User: The target is an ArsR family DNA-binding transcriptional regulator from Pseudaminobacter salicylatoxidans.

Target sequence: MLTNFLDMGERPFGEPRPRRHSAQAPNADLTSAAAGFDSLAAWAAKVSDVLKAAAHEGRFLVLRLLADGEKSVSELEEIMTLPQSVVSQHLARLRHDGLVKARREGRIVYYSLANAESAAMISVFCRYGGLQGPTP

Starting binder: SMSEEARALERRIEEQMEELERAYEAYMRALRRAERRDAEEDPEAVREYRRRRRSARRTYSKVMKSLEEILDILRRQ

Backbone model:
């Protein structure tokens, strides 16, 4: 069960590092503090990007449908009752954001969630974030 | 039940924002300490510390703004 959707990995950021006995405390403190900030900021930016992508109405529905398995553009058009151009636009944005990937089989392109970690996080967000996304 | 789930998610995001704020402040304090210690003996290092403070401030502001927008979405539920 993905009860901690903000926990994208084995452990949260911010684990304390062992203290060093270094004589130059400013450099040791600075290196440790920089690493702590950089790690949390990067993680928060990643979480924010994923949540914003999933909060958009059309992109949310695409992600929810792909959680059930890969689908072609035609299948998505049929299920969503939307023009190909609109579905393709959603897929292009999701692919750019790293949330979906494409696999070609003959003349047909199939889309799926990019990896297991993203799929798990999106499933949790779809459970909570299915309320509404921002209009823009 | 959706309201409860939205509130739980909101709380988790707020906790992350608090941790990020603490990490930001610790980094800024470490940079200020390094600047004071090198003020007269290493002007190039002082310029680097100031650059790092500006960069960290920009990053922190950007990320916090993004997380606040997500909170606004959740709170409208």

Expert: All structures here are computer models, and every effect on binding is predicted from them rather than measured.

User: Is the Q16K candidate a stronger binder than the starting design?

Expert: Yes, it is predicted to be stronger, and it becomes the incumbent. In the binder's first helix, Lys16 lies against target Trp43, as Gln16 does. A positive charge beside an aromatic ring may help, but the whole binder also moves. Its Met2 and Ser3 gain backbone hydrogen bonds to target Tyr128 while its Leu9 leaves Phe125 and Tyr128, so the benefit may not be local.

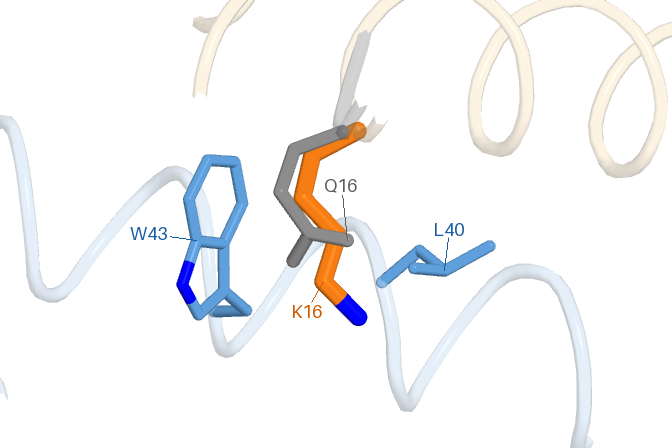
Q16K near Leu40 and Trp43, with the old binder overlaid on the new pose, the old side chain gray, the new one orange and target residues blue. In every panel, a dashed line is a polar contact in that particular model; the text follows the consensus of the predictions, so the two can differ.

User: For I73F, in the second helix, which way does binding move?

Expert: In neither direction, by prediction. Binder Ile73 touches target Leu51, whereas the phenylalanine reaches Val124, Phe125 and Tyr128. Binder Ser3 loses its hydrogen bond, which may offset the new packing.

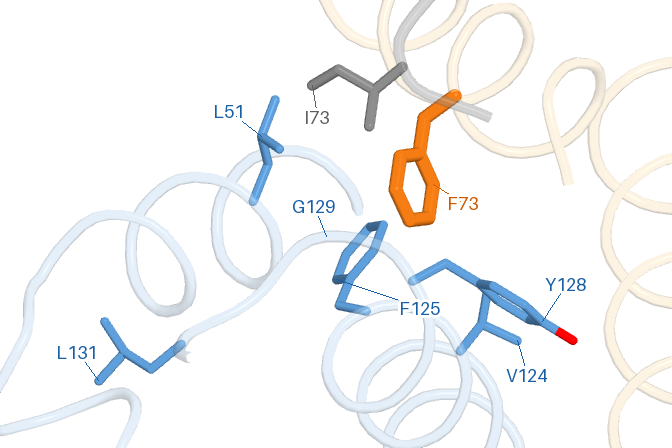
I73F with target Leu51, Val124, Phe125 and Tyr128.

User: How would I70A change engagement with the target?

Expert: It is predicted to strengthen engagement, so the new incumbent carries Q16K and I70A. Binder Ile70 contacts target Val47, Leu51 and Phe125, and alanine keeps only Phe125. However, binder Leu9 and Ile73 now also reach Phe125, and Ser66 meets target Ser48. The smaller side chain probably lets its neighbours settle closer.

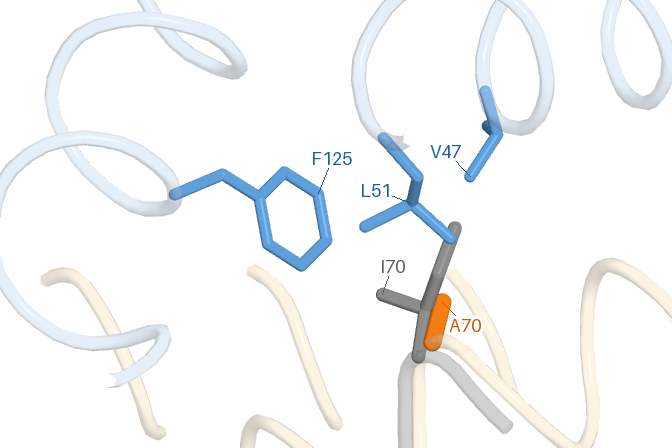
I70A with target Val47, Leu51 and Phe125.

User: Is R12E a gain, a loss or neutral?

Expert: A predicted loss. Arg12, in the binder's first helix, forms a salt bridge with target Glu117. Glutamate rests against Trp43 instead, and binder Leu9 loses target Met121. Replacing an attractive charge pair with like charges is the likely cost.

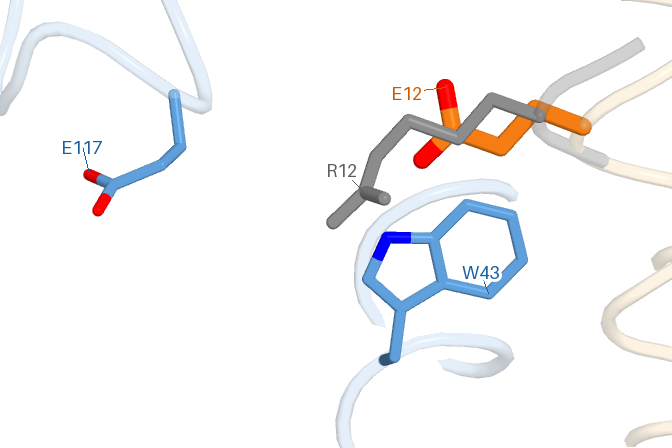
R12E with target Trp43 and Glu117.

User: Is I73F likely to hurt the interaction now that Ala70 is in place?

Expert: No, the predicted interaction stays about the same. Binder Ile73 now touches target Phe125, and the ring adds Leu51, Tyr128 and Gly129, while binder Ser66 loses Ser48. On both backgrounds, wider contact brings no clear benefit.

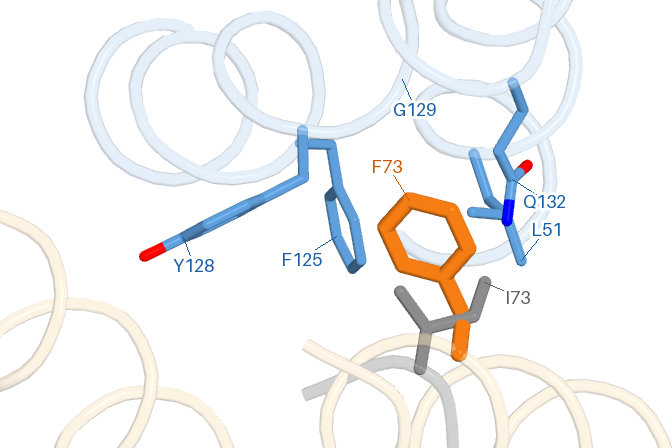
I73F with target Leu51, Phe125, Tyr128 and Gly129.

User: Does L74F bind more strongly than the incumbent?

Expert: No, it is predicted to be weaker. Leu74, near the end of the binder's second helix, sits against target Phe125, but phenylalanine meets Leu51 instead. The binder repositions, losing its Arg12 salt bridge and the contact of its Leu9 with Met121. The ring seems a poor fit for leucine's place.

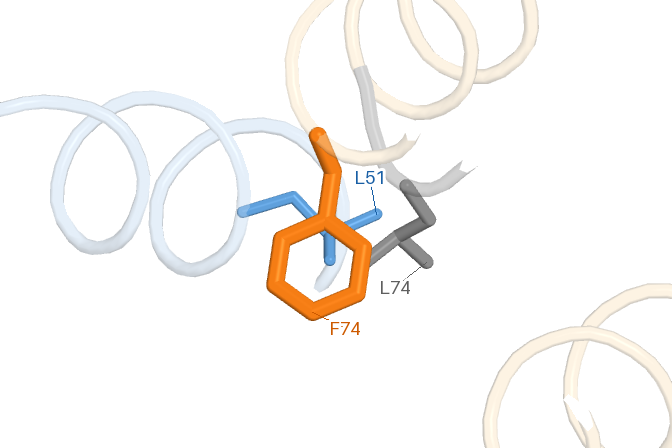
L74F with target Leu51, the old binder overlaid on the new pose.

User: In which direction does Y27W take binding?

Expert: No real change is predicted. In the binder's first helix, tyrosine and tryptophan both cover target Leu30, Ala33, Ala34 and Phe37. This hydrophobic patch appears to accept either ring.

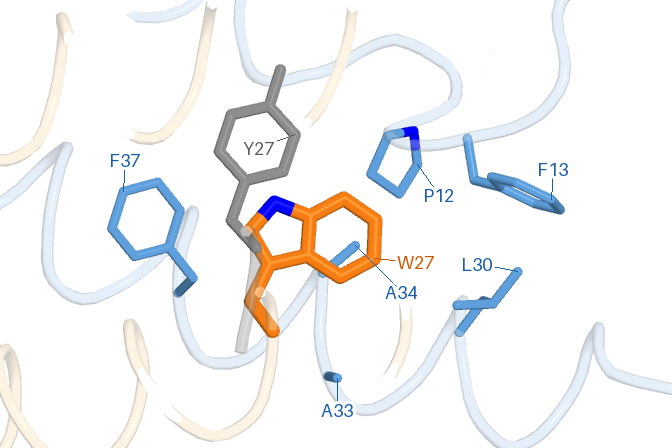
Y27W with target Leu30, Ala33, Ala34 and Phe37.

User: What does L74V do to engagement?

Expert: It greatly weakens predicted engagement. The valine touches target Leu131 rather than Phe125, and the binder moves, again losing the salt bridge to Glu117 and the contact with Met121. Since both a larger and a smaller hydrophobic residue fare worse, leucine's shape probably matters.

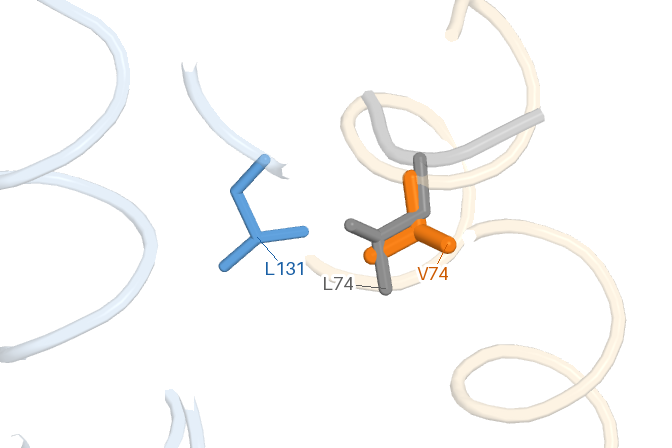
L74V with target Leu131, the old binder overlaid on the new pose.

User: Would you label R37E a gain, a loss or neutral?

Expert: Neutral, by prediction. Binder Arg37, late in the first helix, lies against target Pro26 and hydrogen-bonds to Asn27. Glutamate only grazes Pro26, which suggests those peripheral contacts contribute little.

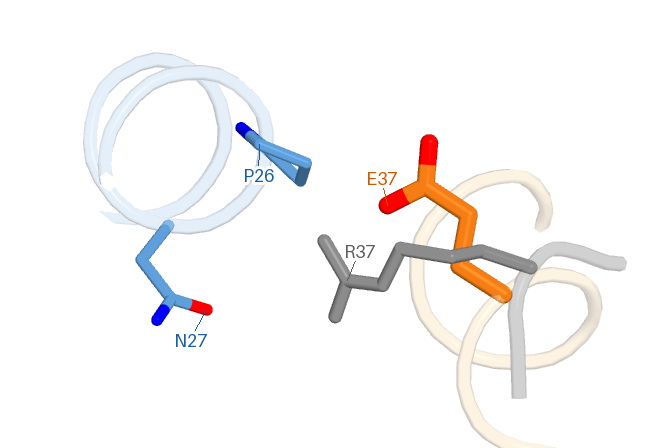
R37E with target Pro26 and Asn27.

User: Is R37I likely to hurt?

Expert: No, the modelled interaction is essentially unchanged. Isoleucine keeps target Pro26 without the Asn27 hydrogen bond, and binder Asp38 gains a salt bridge with target Arg20. The position seems to tolerate positive, negative and hydrophobic side chains.

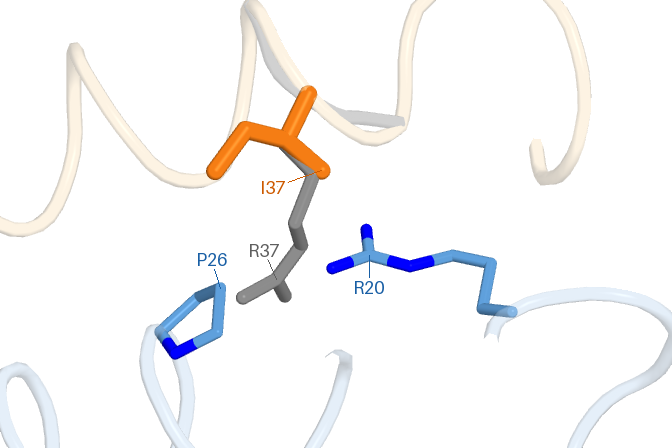
R37I with target Arg20 and Pro26, the old binder overlaid on the new pose.

User: Is the L67I candidate stronger than the incumbent?

Expert: No, weaker binding is predicted. Leu67, in the binder's second helix, contacts target Ala44 and Val47. Isoleucine keeps both and adds Trp43, yet binder Arg12 loses its salt bridge and Ile73 loses Phe125. Branching nearer the backbone may disturb how the helices sit.

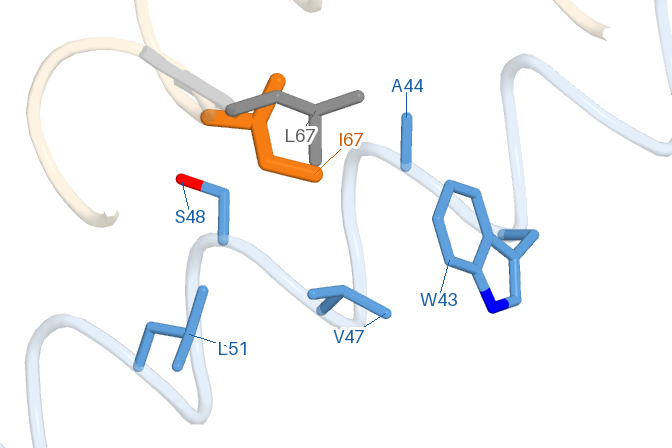
L67I with target Trp43, Ala44 and Val47, the old binder overlaid on the new pose.

User: Does Y24F move binding up or down?

Expert: Neither, in the predictions. Both rings reach target Phe37 from the binder's first helix, so the tyrosine hydroxyl appears dispensable.

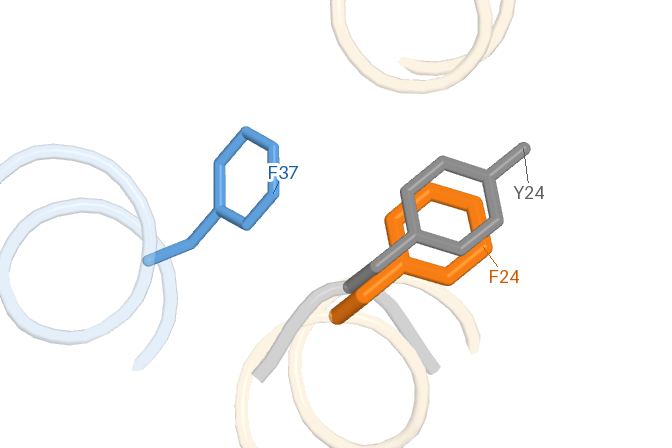
Y24F with target Phe37.

User: How does A6Y affect engagement?

Expert: It is predicted to weaken it. Ala6, early in the binder's first helix, nestles against target Tyr128, whereas tyrosine only brushes Glu57 and Phe60. The binder sits differently, with its Met2 losing Arg127 and Tyr128 and its Leu9 losing Met121. There is probably too little room for a ring.

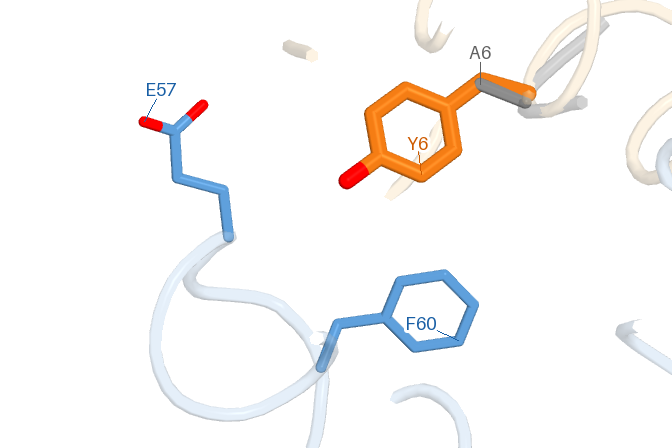
A6Y with target Glu57 and Phe60, the old binder overlaid on the new pose.

User: Gain, loss or neutral for E69A?

Expert: Predicted neutral. At this second-helix position of the binder, neither glutamate nor alanine holds a consistent contact with the target, so there appears to be little to lose.

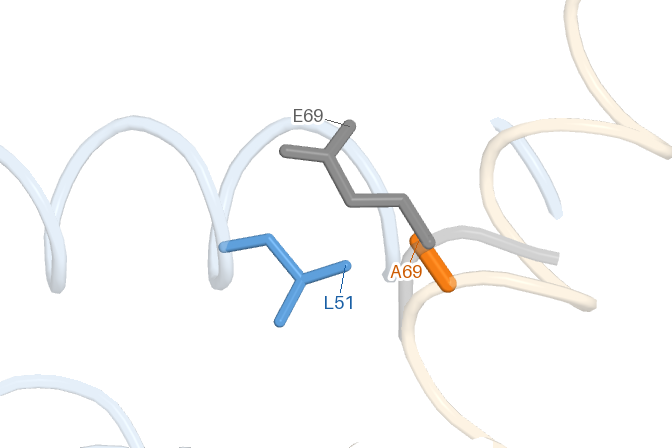
E69A near target Leu51.

User: Is A56M likely to harm the interaction?

Expert: Yes, it is predicted to. Alanine and methionine both touch target Phe37 from the binder's second helix, but with methionine, binder Tyr27 loses Phe37 and Ser66 loses Ser48. The longer side chain may crowd a site that its neighbours already fill.

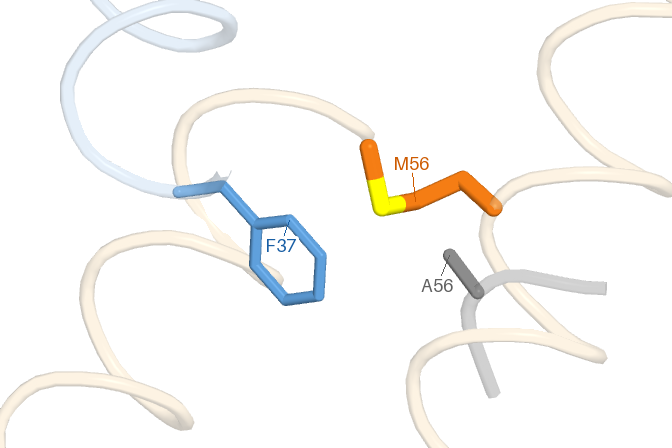
A56M with target Phe37.

User: Does K16Y give a stronger binder than the incumbent?

Expert: No, it is predicted to be far weaker. Tyrosine keeps target Trp43 and adds Leu40, and binder Glu5 gains a hydrogen bond to Tyr128, so the contacts don't explain the drop. Lysine's advantage over both glutamine and tyrosine is consistent with a preference for positive charge here.

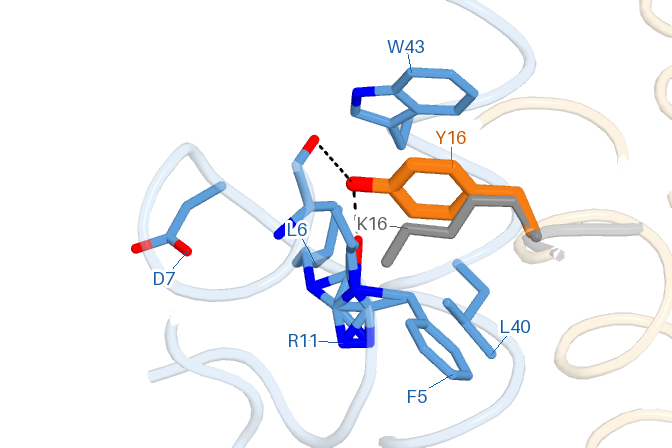
K16Y with target Leu40 and Trp43, the old binder overlaid on the new pose.

User: Which way does binding go with A34L?

Expert: Sharply downward, by prediction. Binder Ala34, in the first helix, makes only glancing contact with target Leu30. With leucine, the binder cannot be placed reliably, so crowding is plausible but there are no dependable contacts to confirm it.

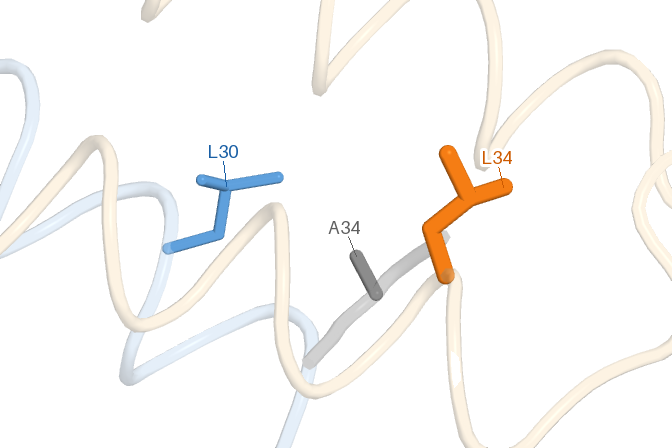
A34L near target Leu30, the variant overlaid on the earlier design's pose.

User: How would L74N change engagement?

Expert: It weakens predicted engagement. Asparagine leaves target Phe125, hydrogen-bonds to the backbone of Leu51 and touches Leu131. The binder rearranges, with its Ala6 losing Tyr128 and its Leu9 losing Met121. Like phenylalanine and valine, asparagine seems unable to replace leucine as an anchor on Phe125.

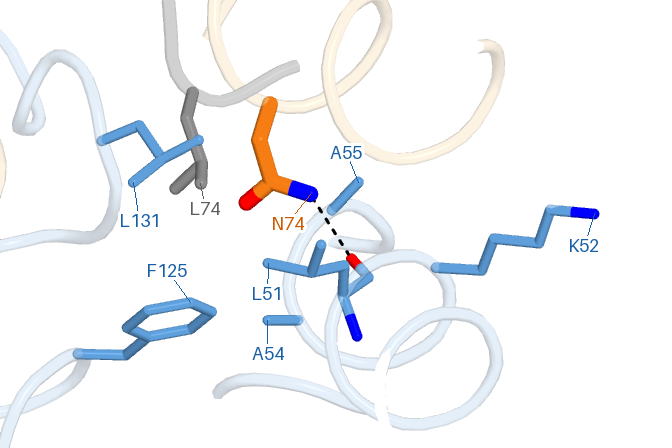
L74N with target Leu51, Phe125 and Leu131, the old binder overlaid on the new pose.

User: Is V63S a gain, a loss or neutral?

Expert: A predicted gain, and it becomes the incumbent. Val63, in the binder's second helix, presses against target Ala44, while serine only skims Ala41 and Ala44. Binder Ile13 and Leu67 now reach Trp43, although Ser66 loses Ser48. Less bulk may let those neighbours close around the tryptophan.

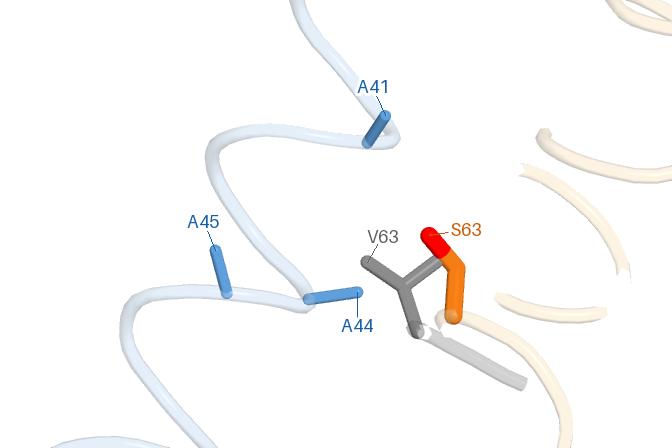
V63S with target Ala41, Ala44 and Ala45.

User: Which design is best overall?

Expert: The one carrying Q16K, I70A and V63S, which is predicted to bind far better than the start, with a confidently modelled interface.

Its sequence: SMSEEARALERRIEEKMEELERAYEAYMRALRRAERRDAEEDPEAVREYRRRRRSARRTYSKSMKSLEEALDILRRQ

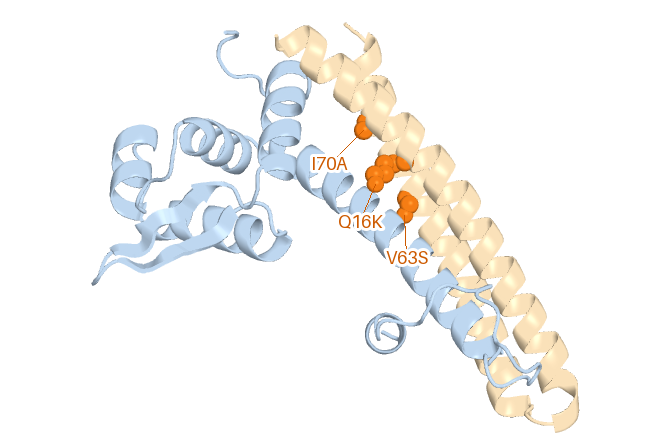
The whole final complex, with the target pale blue, the binder pale orange and side chains that differ from the start as orange spheres.

User: What does this target want from a binder?

Expert: The predictions favor a largely hydrophobic face spread across both binder helices. At one end, target Leu30 and Phe37 take aromatic rings at binder positions 24 and 27, with small alanines at 34 and 56. In the middle, target Trp43 is met by binder Ile13, Leu67 and a positive Lys16, while binder Arg12 pairs with target Glu117. At the other end, binder Leu9, Ile73 and especially Leu74 cover target Phe125, and binder Ala6 fits against Tyr128.

They also favor small side chains at binder positions 63 and 70, and show little preference among those tried at 37 and 69. The swaps to avoid add bulk at 6, 34 or 56, put a negative charge at 12 or tyrosine at 16, or replace the leucines at 67 and 74. Extra contacts at one residue are a poor guide to predicted binding, because what its neighbours gain or lose often seems to matter more.